# Reading a nanobody interface with a DUF1636 protein

The starting design is a 125-residue nanobody (VHH) that sits against a strand and a helix of its target, a DUF1636 domain-containing protein from Alphaproteobacteria.

Target sequence: MHTTLSICITCGMKQRDEQGNKLPNPESEKLAAATTTLLADTDIKVRLVRCISICDTPIAWALQHPQKHTSSFAPATTAEDLAATARAYHASPASKLPKKDMPPAIAPTIISRIPPTE

Starting nanobody: QVQLVESGGGSVQAGGSLRLSCAASGYTLSLSATGWFRQAPGKEREGVAALNRLFGSTYYADSVKGRFTVSLDNAKNTVYLQMNSLKPEDTALYYCAASSVVSPYRIPEEDVDYWGQGTQVTVSA

A model of the two together, with the target as the first chain:
């Protein structure tokens, strides 16, 4: 089982392609690449996703594990803060990562924490 | 709904060339990683080539380096595999694959989100 860090690629974008899909946000791409590099020594998976329905405060991101609360955040801060939060979430024995174990800039950005389904 | 549809497979004599295409709908291939896997009869599926747009990198299995080229046409949302100097060992069912997982070079099979149905390539001696 893996910890997943998902970064919304379409947050803040208004431009669309011929099929009506929003174009990728270059800032989300830069954030994803940098965060992946910082987590390269871990098995944490960084994913790009098109929408997590928190588009008014770009860039939205989330942490997931099958046995933990799914935590969503907006706006994203730095790749360093995202990576540090992901490491703490991954290593924590707690289902819900205590706010004191997050970088100070991250805790105010929490949007939701949804319990695991089992 | 996401669909990946391969085309361009067929039979060719050793030394020949083929170009595979994979057109995607419901998914933007340039989002992260896309590429090609193959499965020969009685063997496990293996990664052949991958393109990772975020890192600007390509991956090729050692057995195909210098002979195969992966490329992406963003406007057509289509990934290609140009296969040159084909050998009988290249005979396999070729699958298009796409992943939202950000990876430096190759796409681990467990990270593939979407598969095509496969297109057969047969290389006769």

All structures and binding effects here are computed, not measured. Numbering runs sequentially along each chain and follows no antibody scheme.

In CDR3, binder S100 and V102 form backbone hydrogen bonds with target L48 and V46, respectively. V102 also rests against target T36, V46 and L48, while S100 hydrogen-bonds to target R47. Binder V101 lies along target K45 and R47, and binder D111 forms a salt bridge with that lysine.

In CDR2, R53 pairs with target E29, L54 meets target E29 and L48, and F55 covers target A33 and T36. In CDR1, T28 hydrogen-bonds to target R50, and L31 contacts target I9.

Each design is made from, and compared with, the parent sequence, meaning the best one so far.

## V102F

After V102F, is the nanobody predicted to bind more or less avidly? Far less avidly, it seems. Valine nestles among target T36, V46 and L48, between helix and strand. With phenylalanine, no reliable complex emerges, perhaps because the ring is too large for that space.

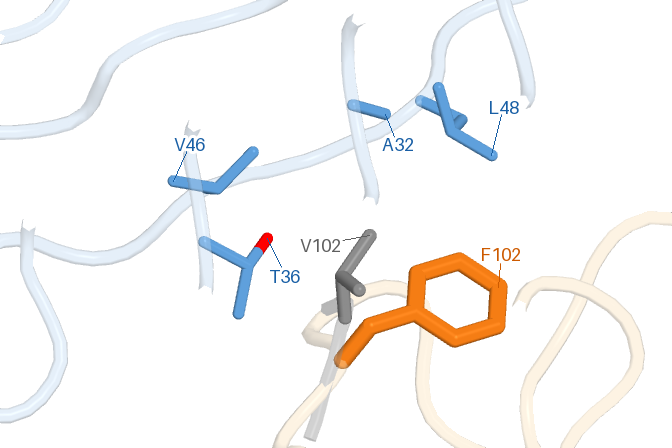
V102F beside target A32, T36, V46 and L48, with the old side chain gray, the new one orange and target residues blue. In every panel, a dashed line is a polar contact in that particular model; only those that persist from model to model count as bonds in the text.

## V101A

Is V101A something I'd regret ordering? Probably; predicted binding gets much worse. Valine lies against target K45 and R47, whose long side chains offer nonpolar surface below their charged tips. Alanine may be too short to cover it, though the variant's placement is too uncertain to tell.

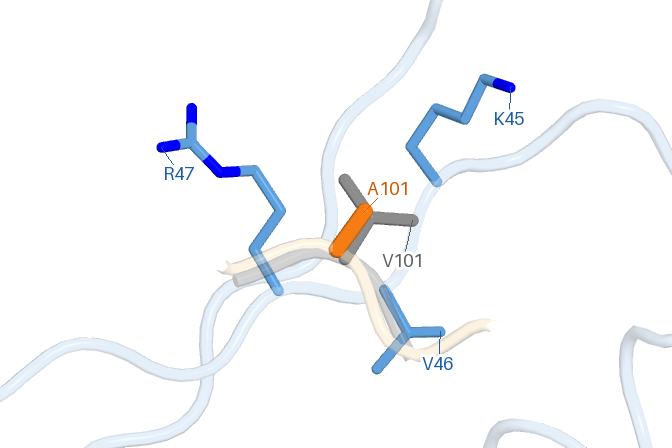
V101A beside target K45, V46 and R47.

## D111V

Is the D111V design expected to bind worse than the parent sequence? Yes, far worse. Aspartate forms a salt bridge with target K45, which uncharged valine cannot do. The variant has no dependable docking position, suggesting that this charge pair helps hold CDR3 in place.

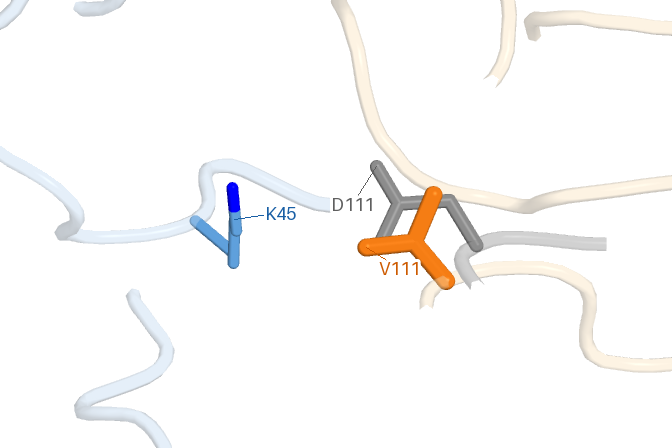
D111V beside target K45.

## R53H

Does R53H make modelled binding tighter or looser? Apparently neither; it looks about the same. The salt bridge to target E29 disappears, and histidine finds no lasting partner. Elsewhere, binder Y27 gains contact with target R50, and binder S30 with target L48 and V49, which may compensate. The change is not kept.

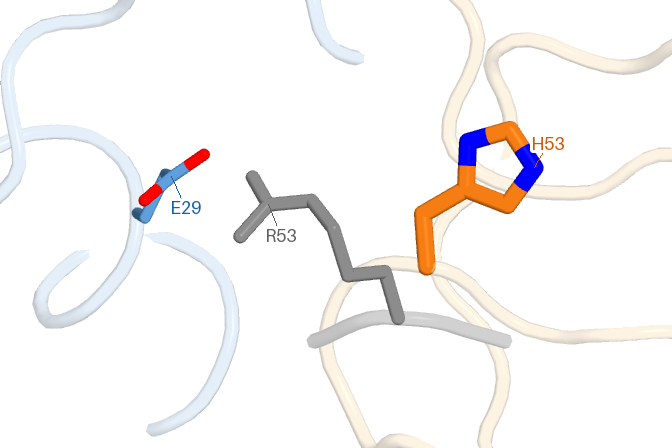
R53H beside target E29.

## R53K

Would I regret ordering R53K? Not really; predicted binding is essentially unchanged. Lysine keeps the positive charge but only grazes target E29. Together with the histidine result, this suggests that the arginine's salt bridge contributes little. The parent sequence retains R53.

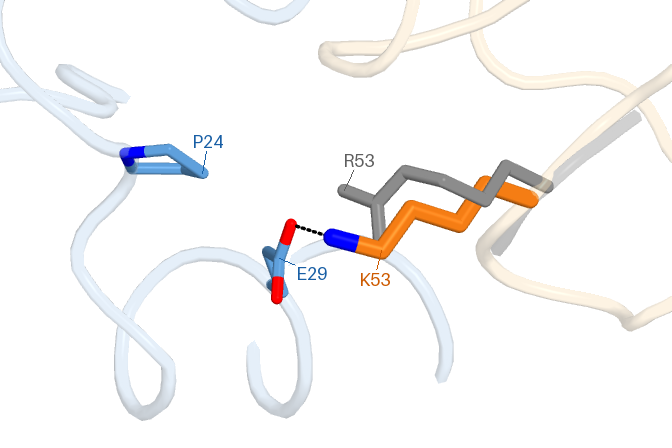
R53K beside target P24 and E29.

## F55P

Is the F55P design a poorer binder than the parent sequence? Yes, it is predicted to be worse. Phenylalanine covers A33 and T36 on the target helix, whereas proline makes no consistent contact. Losing that cover is a likely cause, although proline may also distort CDR2.

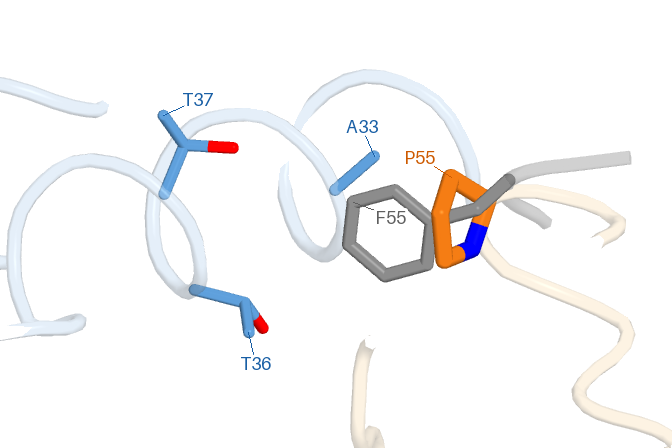
F55P beside target A33, T36 and T37.

## S32D, S100M and V102L

After S32D, S100M and V102L, is computed binding more or less avid? Less avid, it seems. Binder S32 only brushes target L48, while its replacement forms a salt bridge with target R50. M100 leans on target R47 but lacks serine's hydrogen bond to it. L102 trades side-chain contact with target V46 for target A32, and the backbone bonds survive. The losses may outweigh the new bridge, but no single change can be blamed.

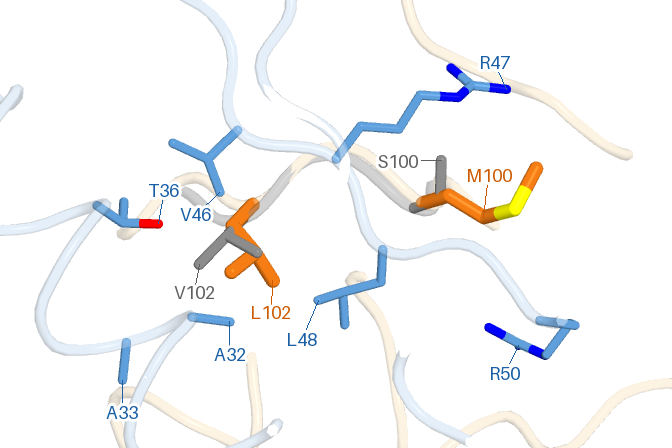
V102L and S100M among target A32, T36, V46, R47 and L48.

## S32A

Is S32A an order I'd regret? No, it greatly improves predicted binding, and it joins the parent sequence. Alanine settles against target L48, which serine hardly reaches; a methyl group plausibly suits this leucine better than a polar hydroxyl does.

The nanobody also shifts. Binder Y27 now meets target N21 and R50, and binder L29 meets target P24, while binder V101 leaves target R47. Some of the gain may come from this repositioning.

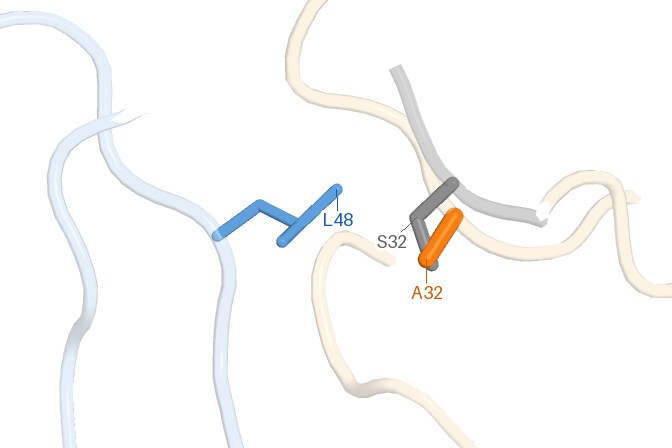
S32A beside target L48.

## V102P

Does the V102P design fall below the parent sequence in predicted binding? Yes, far below, and it cannot be placed with any certainty. Valine shares backbone hydrogen bonding with target V46. Proline has no amide hydrogen to donate and fits strands poorly, so it probably breaks that pairing.

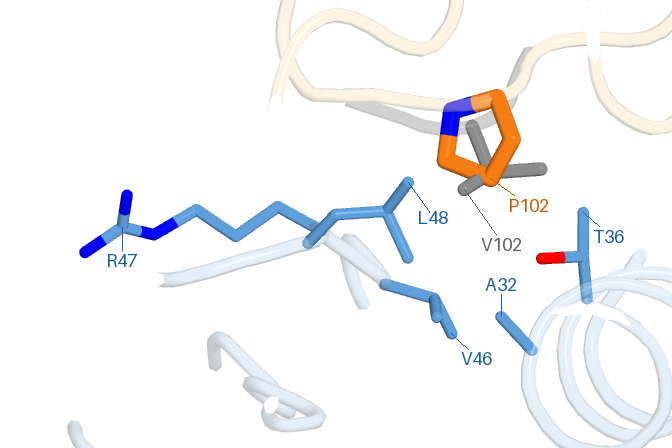
V102P beside target A32, T36, V46 and L48.

## P104E

With P104E, should we expect more or less avid binding? Less, it appears. Proline skims target T36, and glutamate merely skims target K45. The nanobody moves, losing the contacts of its Y27 and L29 with target N21, R50 and P24. In exchange, binder L54 reaches target A32 and A33, and binder V101 regains target R47. Proline may therefore matter mainly for shaping CDR3.

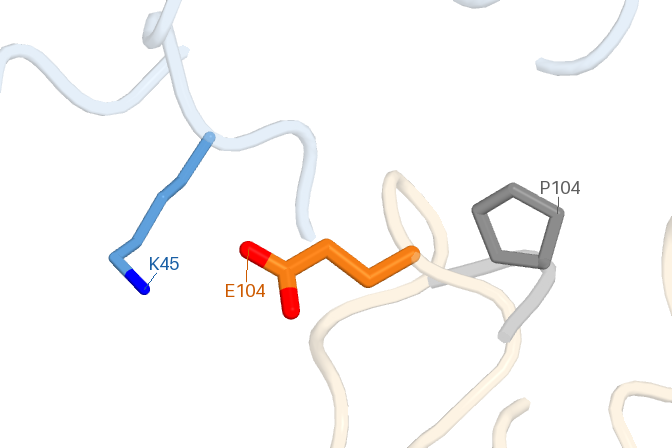
P104E beside target K45, with the old binder laid onto the new pose.

## D113W

Would I be sorry to have ordered D113W? Probably; computed binding drops sharply. In the parent sequence, D113 forms a salt bridge with target R47. Tryptophan still touches that arginine, but the bridge goes, as does the hydrogen bond from binder S100. Target R47 seems to need polar partners more than added bulk.

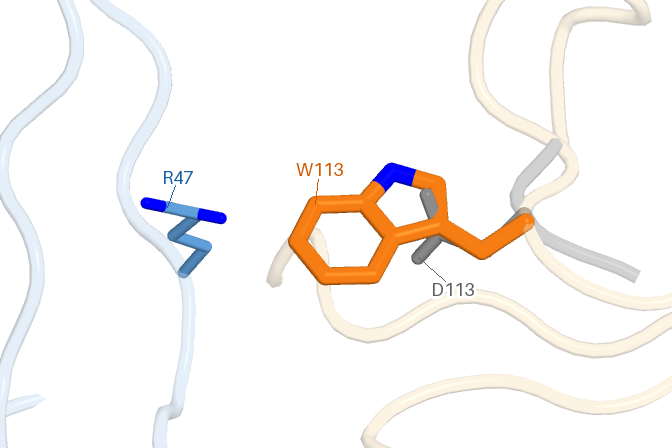
D113W beside target R47.

## S30I

Is the S30I design predicted to bind worse than the parent sequence? No, it's better, and the change is carried forward. Serine contacts target L48, whereas isoleucine spans target L48, V49 and R50, likely burying more of the strand. Meanwhile, binder V101 switches from target K45 to R47, and binder V102 picks up target A32.

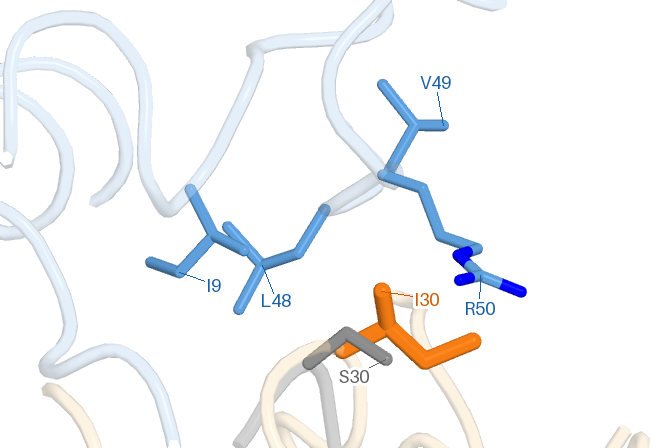
S30I beside target I9, L48, V49 and R50.

## S100N, V102R and D113L

After S100N, V102R and D113L, does modelled binding strengthen or weaken? It weakens greatly, leaving no trustworthy complex to inspect. The original residues supply the backbone pairing with target V46 and L48 and the polar contacts to target R47. Arginine may fit badly in valine's largely nonpolar site, and leucine cannot form a salt bridge, but the effects cannot be separated.

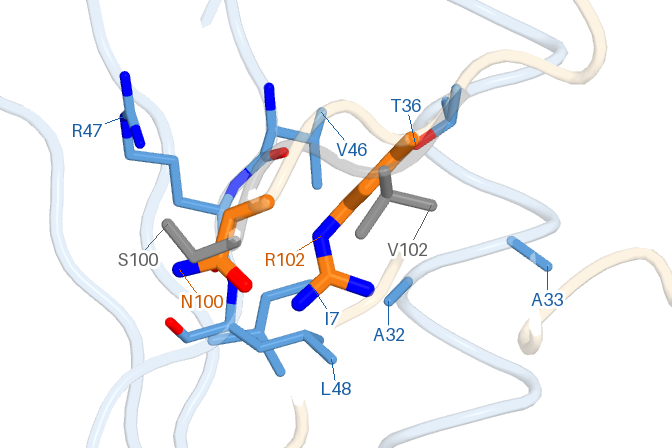
V102R and S100N near target T36, V46, R47 and L48, with the variant laid onto the earlier design's pose.

## F55E, V101I and D111G

Would I regret ordering F55E, V101I and D111G together? Probably; predicted binding is far worse, and the bound arrangement is uncertain. In the parent sequence, F55 covers target A33 and T36, V101 touches target R47, and D111 pairs with target K45. Earlier single changes make the lost ring and the lost aspartate plausible causes, while the role of V101I is unresolved.

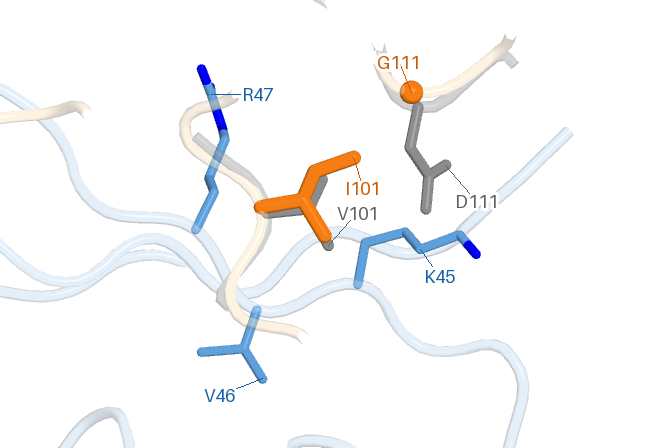
V101I and D111G beside target K45, V46 and R47.

## Y27T, V102L and S103D

Is the design with Y27T, V102L and S103D expected to bind worse than the parent sequence? Yes, much worse. T27 preserves contact with target R50. L102 again loses side-chain contact with target V46, and D103 gives up serine's faint touch on target T36. Binder L29 moves from target P24 to I9 and T10. These modest differences do not readily explain so large a drop.

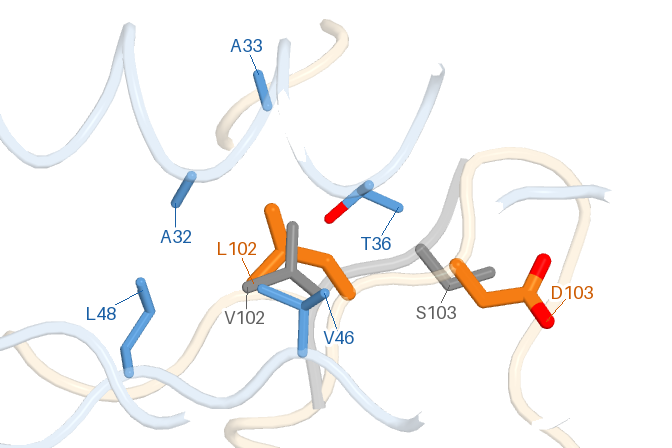
V102L and S103D near target A32, T36, V46 and L48.

## L29S, S99T and V101I

After L29S, S99T and V101I, is predicted binding more or less avid? More avid, it seems, and all three changes are kept. S29 maintains leucine's contact with target P24, and binder position 99 has no regular target partner before or after. I101 reaches target K45 as well as R47, where valine meets only the arginine. That wider reach may help, but it is not tested alone.

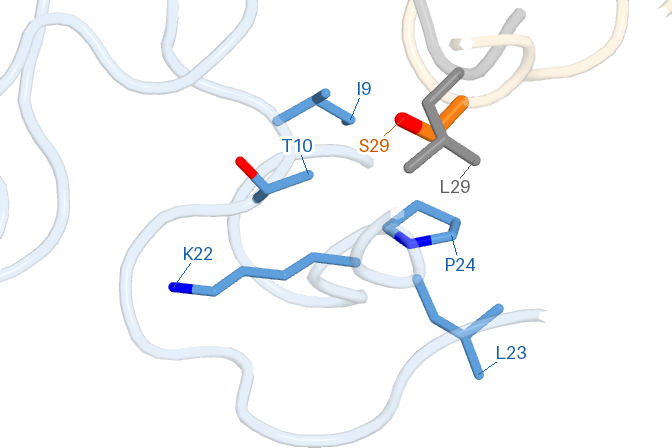
L29S near target I9, T10, K22 and P24.

## What this target wants from a binder

The best design overall carries L29S, S30I, S32A, S99T and V101I. It is predicted to bind far better than the starting nanobody, with a confidently modelled interface.

Final sequence: QVQLVESGGGSVQAGGSLRLSCAASGYTSILAATGWFRQAPGKEREGVAALNRLFGSTYYADSVKGRFTVSLDNAKNTVYLQMNSLKPEDTALYYCAATSIVSPYRIPEEDVDYWGQGTQVTVSA

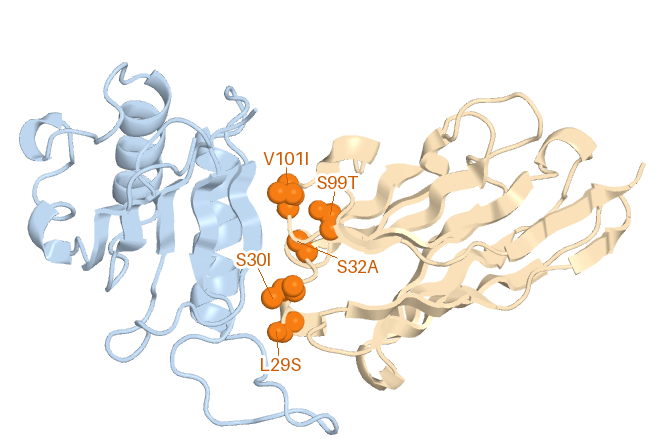
The whole final complex, with the target pale blue, the binder pale orange and side chains that differ from the start as orange spheres.

The predictions favor a CDR3 that pairs its backbone with target V46 and L48 through binder V102 and S100. Valine appears to fit position 102 closely: phenylalanine and proline fare badly alone, and designs containing leucine or arginine there also lose ground. Binder position 101 suits valine or isoleucine over alanine. Binder D111 and D113 are best left acidic, facing target K45 and R47.

In CDR1, the predictions favor nonpolar side chains near target L48, with alanine at binder position 32 and isoleucine at 30. In CDR2, they favor keeping F55 against the target helix, while position 53 tolerates histidine or lysine.

They argue against proline at binder positions 55 and 102, against replacing binder P104 with glutamate, and against trading the CDR3 salt bridges for hydrophobic side chains.